The surface covered by this nanobody is a mostly helical patch of DNA topoisomerase (ATP-hydrolyzing), where acidic side chains lie beside hydrophobic ones, bordered by strand and loop residues.

Target sequence: MAARARVAAKKAREVTRRKSALDVASLPGKLADCSSKSPEECEIFLVEGDSAGGSTKSGRDSRTQAILPLRGKILNVEKARLDRILNNNEIRQMITAFGTGIGGDFDLAKARYHKIVIMTDADVDGAHIRTLLLTFFYRFMRPLIEAGYVYIAQPPLYKLTQGKQKYYVYNDRELDKLKSELNPTPKWSIARYKGLGEMNADQLWETTMNPEHRALLQVKLEDAIEADQTFEMLMGDVVENRRQFIEDNAVMQT

Starting nanobody: EVQLVESGGGLVQPGGSLRLSCAASGFTFSDYSMSWVRQAPGKGLEWVATIFRIFGTAMYVDSVKGRFTISRDNAKKSLYLQMNSLRAEDTAVYYCAKGARGRGGFDSRGQGTLVTVSS

Predicted structure:
């Protein structure tokens, strides 16, 4: 009885120490931190890709805006168990950069940034990264979402050029409206952005990072719950479980 | 009362395209994730794609990535599925499904629209 209790207590301490031993005091080398000492004005941008990371670093307001580039390997994170997701290098770098810890050790008062901005491409891989990150925040940093610190950036989809005028357009409805309002002469051209890497530093600042022109979508807890369930359905290893989940949750309208 | 009415199904040859629409009413459309699910003859339901409330957040089953595009128009309360490069295995009844806010999954679906991909 007493010997088993001592072994159980030791194992519990070791597990807790491993979770708490994620080194929040040693900032990642890839982090381009902001210089302000006031976390309430500080923002961290989690940026997909090294090229876009470089451009955001160059275009940012370095006093208040930090940049953490995310590599494509974050898409290899398997949902399932705590030890698998916490082994991912990109996940560990985020934990360190935020300064909050995770799970039962999470402390919102230690947050180094009061805005955490997910900035990914507007393609299928970017959507998976956003869903993965929302799932991670929900499972390990739920108070972060509840406090309203999590945002999704909205980069433009199109650039319309007519003469010397440039217009950045964020959806198809805005594009159609702009086309209907512009003179057809001089001839305009339209470029669709394939990803963040196609934008230079000035474009990223002007369209996506500048507080006066950007549009951030604040993540609500319900959004993160839905992302978590979708991530389970899409990234789970068992196809039959995905089918049963759909069937159990669908209701036929009559 | 929640209503979801699908349209745009039909017969198409392999390699062809179709655009499905879903007209939604009876709820605040913009507050919910929306999905397409499908049922092939004699099979169970298969999830196809979800578009979340949050702008630019959509996910797809692997078999349709690169071929199908889910979209929504919150002003028109409409959900769309653009299906390109159709294959025989895409033959199914396609259902529009309304997400269950705050718990994942679906709480409503329509009666469906039949898509047949055959030469």
């Amino acid at each position: 009885m007493a010997a088993r209790a001592r072994v159980a207590a030791k194992k519990a301490r070791e597990v807790t120490r491993r979770k708490s031993a994620l080194d929040v005091a040693s900032l990642p080398g890839k982090l381009a931190d902001c210089s302000s000492k006031s976390p309430e004005e500080c923002e961290i941008f989690l940026v997909e890709g090294d090229s876009a990371g470089g451009s955001t670093k160059s275009g940012r307001d370095s006093r208040t805006q930090a940049i953490l580039p995310l590599r494509g390997k974050i898409l290899n994170v398997e949902k399932a168990r705590l030890d698998r997701i916490l082994n991912n290098n990109e996940i560990r770098q985020m934990i360190t950069a935020f300064g909050t810890g995770i799970g039962g050790d999470f402390d919102l008062a230690k947050a180094r940034y009061h805005k955490i901005v997910i900035m990914t491409d507007a393609d299928v891989d970017g959507a998976h990264i956003r869903t993965l990150l929302l799932t991670f925040f929900y499972r390990f940093m739920r108070p972060l979402i509840e406090a309203g610190y999590v945002y999704i950036a909205q980069p433009p989809l199109y650039k319309l050029t007519q003469g010397k005028q440039k217009y950045y357009v964020y959806n198809d409805r805005e594009l159609d409206k702009l086309k209907s309002e512009l003179n057809p002469t001089p001839k305009w051209s339209i470029a669709r952005y394939k990803g963040l890497g196609e934008m230079n530093a000035d474009q990223l600042w002007e369209t996506t990072m500048n507080p006066e022109h950007r549009a951030l979508l604040q993540v609500k807890l319900e959004d993160a719950i839905e992302a978590d369930q979708t991530f389970e359905m899409l990234m789970g290893d068992v196809v039959e479980n995905r089918r049963q989940f759909i069937e159990d949750n669908a209701v036929m309208q009559t | 009362e929640v209503q979801l009415v699908e349209s745009g199904g039909g017969l198409v040859q392999p390699g062809g395209s179709l655009r499905l629409s879903c007209a939604a009413s009876g709820f605040t459309f913009s507050d919910y994730s929306m999905s397409w699910v499908r049922q092939a003859p004699g099979k169970g339901l298969e999830w196809v794609a979800t578009i979340f409330r949050i702008f630019g957040t959509a996910m797809y089953v692997d078999s349709v990535k690169g071929r199908f595009t889910i979209s929504r128009d919150n002003a028109k309360k409409s959900l769309y599925l653009q299906m390109n490069s159709l294959r025989a295995e895409d033959t199914a009844v396609y259902y529009c499904a309304k997400g269950a806010r705050g718990r994942g999954g679906f709480d409503s679906r329509g009666q469906g629209t039949l898509v047949t991909v055959s030469s």

All structures and effects on binding described here are computed predictions, and none is a laboratory measurement. Residues are numbered sequentially along each chain, without an antibody numbering scheme. Each design makes one replacement in the nanobody and is compared with the parent sequence, meaning the best one so far.

What does Gly102→Tyr do in CDR3?

Prediction: This design is predicted to bind worse. The backbone of Gly102 hydrogen-bonds to target Glu226, whereas the tyrosine variant cannot be placed reliably on the target. A bulky ring may disturb a loop shape that glycine allows.

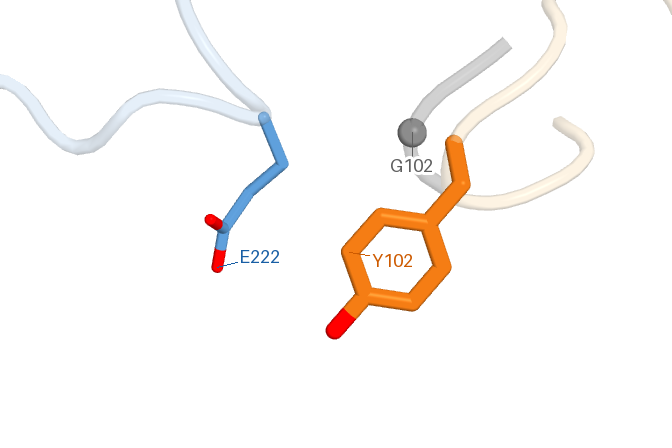
Gly102→Tyr is shown with target Glu222, with the old side chain in gray, the new one in orange and the target's residues in blue. Here and below, any dashes link polar atoms that lie close in one sampled model; the text counts only contacts that most of the models share.

How does Asp107→Phe, also in CDR3, fare?

Prediction: Worse binding is predicted. Asp107 only grazes target Asn249 and Val251, yet with phenylalanine the arrangement of the complex becomes uncertain. Such faint contacts do not explain the loss.

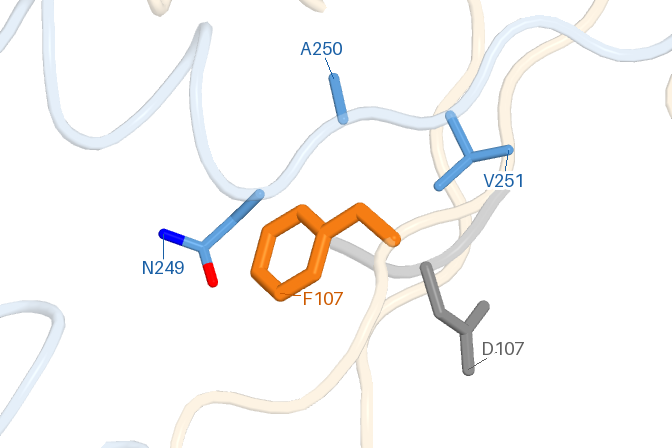
Asp107→Phe is laid onto the parent's pose beside target Asn249, Ala250 and Val251.

What if Phe52→Tyr adds a hydroxyl in CDR2?

Prediction: The nanobody is predicted to bind worse. Phe52 rests against Glu226, Ala227 and Thr230 on a target helix, and no dependable placement emerges with tyrosine. The site may lack room or a hydrogen-bond partner for the hydroxyl.

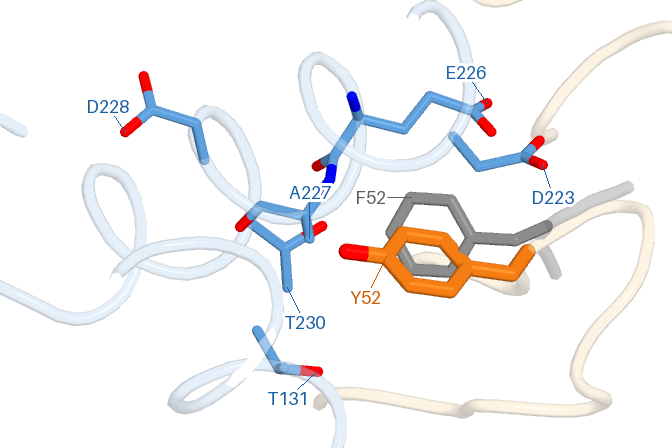
Phe52→Tyr appears with target residues including Glu226, Ala227 and Thr230.

Does Arg103→Gln in CDR3 make a difference?

Prediction: Binding is predicted to stay about the same, so arginine remains. Arg103 brushes target Ile225, Gln229 and Asn249, and glutamine is just as marginal against Glu226 and Gln229. Elsewhere, binder Ala75 gains contact with target Arg173, while binder Leu45 and Met59 lose target Ile246 and His128, respectively. The charge at position 103 seems to contribute little.

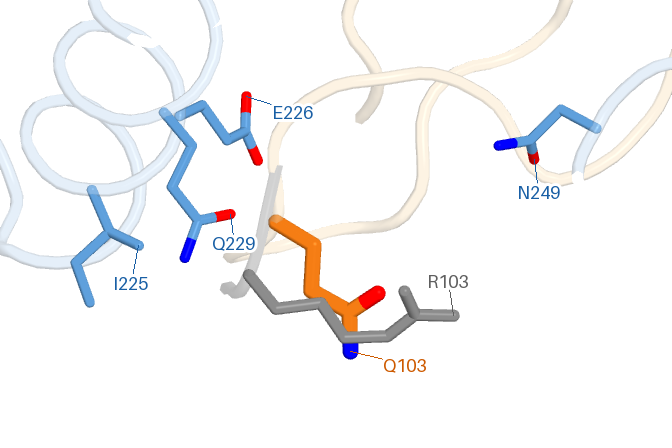
Arg103→Gln is drawn with target Ile225, Glu226, Gln229 and Asn249.

What about Arg101→Ser in the same loop?

Prediction: The serine design is predicted to bind worse. Arg101 lies against target Glu222 and forms salt bridges with Asp223 and Glu226. With serine, the nanobody has no well-defined position, plausibly because a short, neutral side chain cannot complement this acidic cluster.

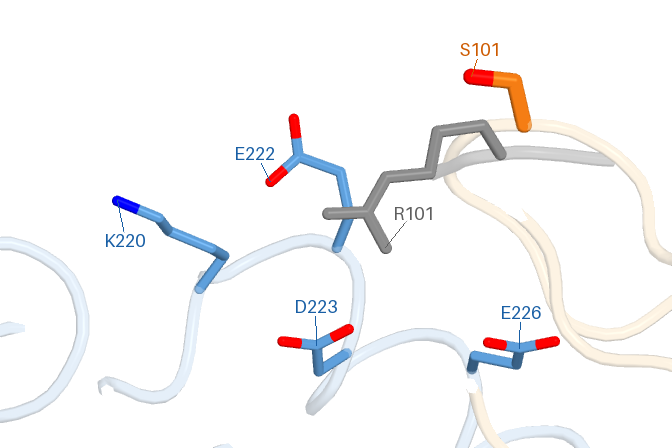
Arg101→Ser is shown near target Lys220, Glu222, Asp223 and Glu226.

What follows from Phe55→Leu in CDR2?

Prediction: It is predicted to bind worse, leaving the starting nanobody as the parent sequence. Phe55 contacts target Gln154 and Leu217, but the leucine variant yields no trustworthy complex. Leucine is also hydrophobic, so the ring's reach or flat shape may be what matters.

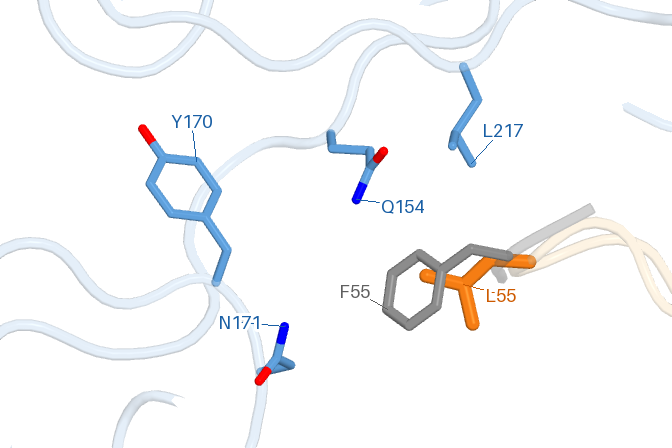
Phe55→Leu appears with target Gln154, Tyr170, Asn171 and Leu217.

How does Thr57→Trp in CDR2 compare?

Prediction: This design is predicted to bind better and becomes the parent sequence. Thr57 scarcely reaches target Arg130, Thr131 and Ile152, whereas tryptophan settles against Ala127, Arg130, Leu134 and Ile152. Its broad ring probably covers nonpolar surface between helix and strand that threonine leaves open.

Other contacts shift too. Binder Trp47 gains target Thr230, and binder Met59 trades target Leu234 for Ala127 and Thr230. Binder Tyr60 leaves target Val124, and binder Gly102 loses its hydrogen bond to target Glu226.

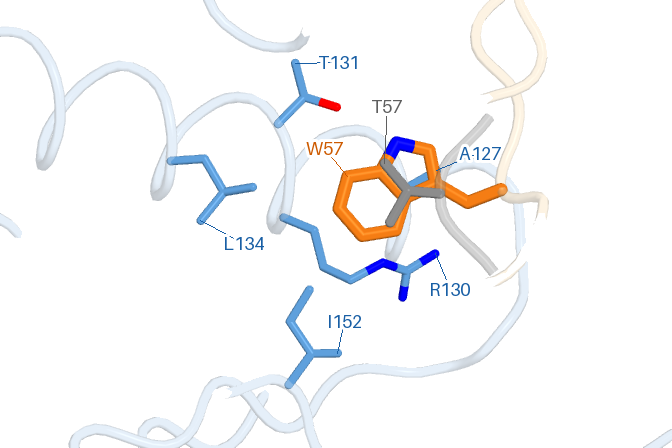
Thr57→Trp is drawn among target Ala127, Arg130, Thr131, Leu134 and Ile152.

What does Gly99→Val in CDR3 do alongside Trp57?

Prediction: Predicted binding is essentially unchanged, and the parent sequence keeps glycine. Gly99 has no consistent contact with the target. Valine reaches target Glu226, but that brings no clear advantage in this design.

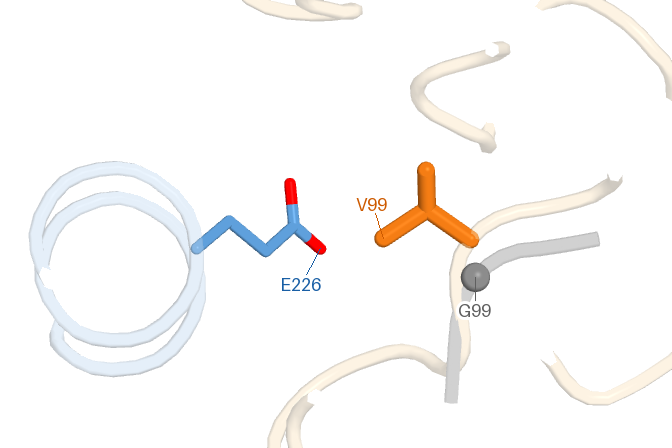
Gly99→Val is shown beside target Glu226.

What happens with Ile54→Thr in CDR2?

Prediction: The design is predicted to bind about as well, and isoleucine stays. Ile54 touches target Leu217 and Asp223, while threonine gives up Leu217 and adds a hydrogen bond to its contact with Asp223. Binder Arg53 gains a salt bridge to target Glu222, and binder Phe55 exchanges target Gln154 for Val219 and Asp223. Polar gains may offset the lost hydrophobic contact.

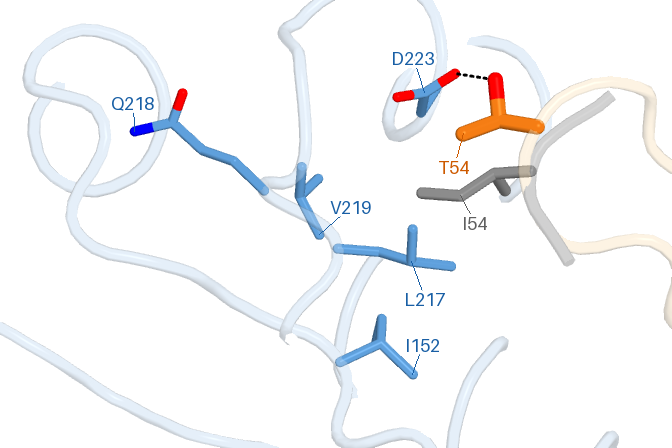
Ile54→Thr appears with target residues including Leu217, Val219 and Asp223.

What is the effect of Phe106→Gln in CDR3?

Prediction: Far worse binding is predicted. Phe106 sits against target Met233 and Ile246, and the glutamine variant finds no convincing placement. A polar amide is probably a poor partner for these hydrophobic helix residues.

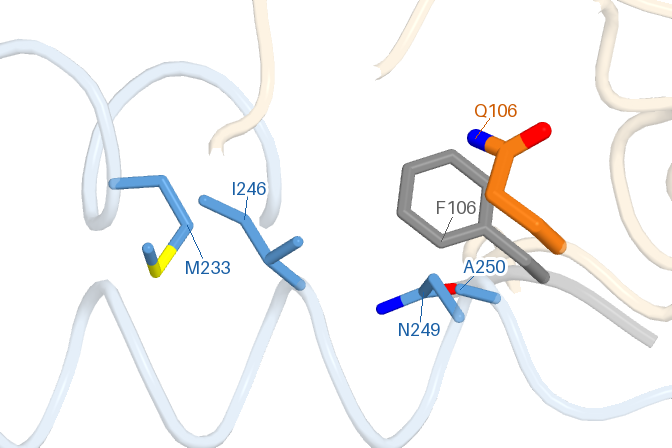
Phe106→Gln is drawn with target Met233, Ile246, Asn249 and Ala250.

How does the nanobody respond to Met59→His in CDR2?

Prediction: It is predicted to bind much worse. Met59 fits among target Ala127, His128, Thr131 and Thr230, while histidine leaves the binding geometry unresolved. Flexible, nonpolar methionine may suit this space between helices in a way that a rigid, polar ring cannot.

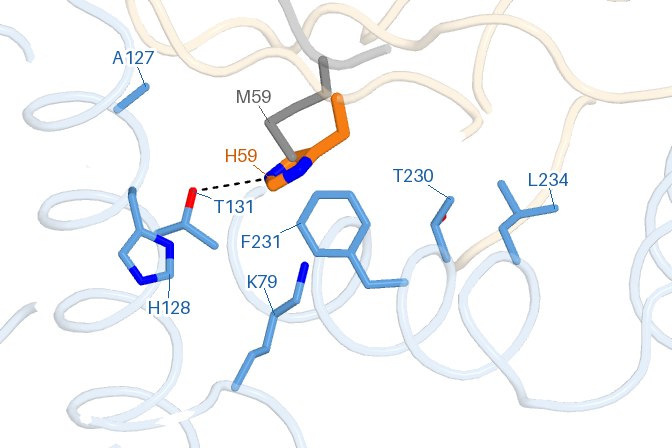
Met59→His is shown with target residues including Ala127, His128, Thr131 and Thr230.

What comes of Gly104→His in CDR3?

Prediction: The histidine design is predicted to bind better, so His104 joins Trp57 in the parent sequence. Gly104 only skims target Ile225 and Gln229. Histidine hydrogen-bonds to target Asp228 and lies against Gln229 and Phe245, and binder Ser33 gains contact with target Glu226. A ring that can both pack and hydrogen-bond seems well matched to this mixed surface.

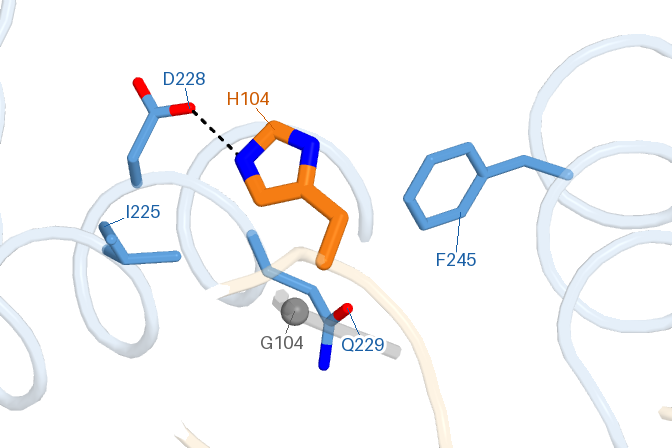
Gly104→His appears with target Ile225, Asp228, Gln229 and Phe245.

What does Gly99→Val do with His104 present?

Prediction: Here it is predicted to bind better, and the replacement is carried forward. Valine again meets target Glu226 where glycine has no lasting contact, and binder Ser33 stops packing against that glutamate. Valine's partner is the same as before, so that contact alone does not explain the different outcome. His104 may change how the loop accommodates it.

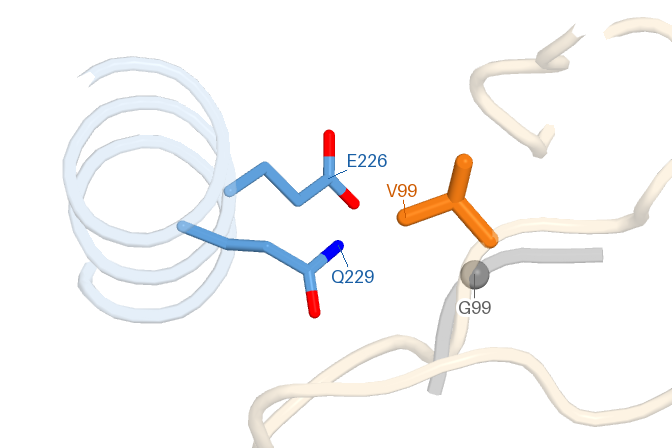
Gly99→Val is drawn beside target Glu226 and Gln229.

What if Phe52→Gly removes a CDR2 side chain?

Prediction: This design is predicted to bind far worse, and phenylalanine is retained. Glycine keeps none of the ring's contacts with target Glu226, Ala227 and Thr230. Binder Tyr60 and Lys65 pick up target Val124, apparently too little to make up for the gap.

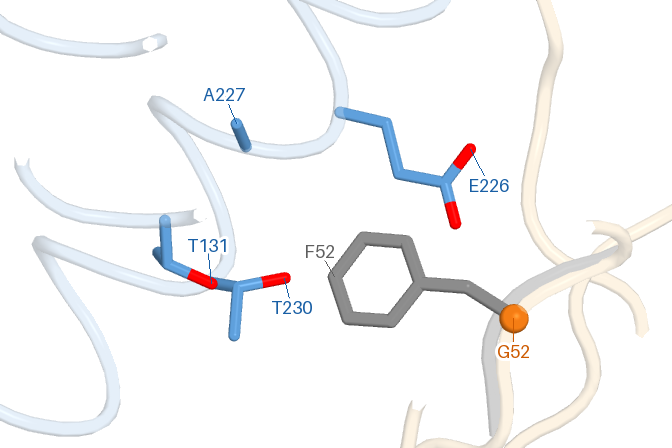
Phe52→Gly is shown with target Thr131, Glu226, Ala227 and Thr230.

The highest-ranked design of the series carries Thr57→Trp + Gly99→Val + Gly104→His and is predicted to bind far better than the starting nanobody, with a confidently modelled interface.

Its sequence: EVQLVESGGGLVQPGGSLRLSCAASGFTFSDYSMSWVRQAPGKGLEWVATIFRIFGWAMYVDSVKGRFTISRDNAKKSLYLQMNSLRAEDTAVYYCAKVARGRHGFDSRGQGTLVTVSS

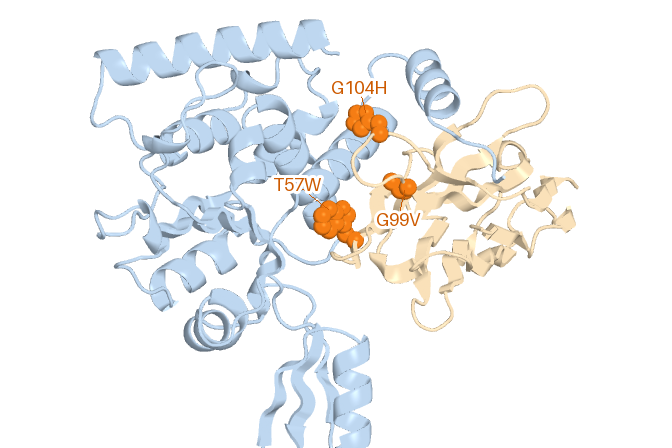
The whole complex is shown with the target in pale blue, the binder in pale orange and the side chains that differ from the start as orange spheres.

What does this target want from a binder?

In CDR2, the predictions favor large, mostly nonpolar side chains: Phe52 against target Ala227 and Thr230, Phe55 by Leu217, Trp57 over Leu134 and Ile152, and Met59 between the helices. Framework Leu45 and Trp47 cover the area around target Ile246. Binder Arg53 and Arg101 supply positive charge opposite target Asp223 and Glu222, although only Arg101 is tested by replacement.

In CDR3, they favor His104 beside target Asp228 and Phe245, Val99 once His104 is present, and phenylalanine over glutamine at 106, even though Phe106 in the best design is mainly seen making a backbone hydrogen bond to target Asn249. Threonine at binder position 54 and glutamine at 103 are tolerated without predicted gain.

The predictions argue against removing or hydroxylating the Phe52 ring, shrinking Phe55 or Arg101, making Met59 or Phe106 more polar, and placing aromatic rings at binder positions 102 and 107.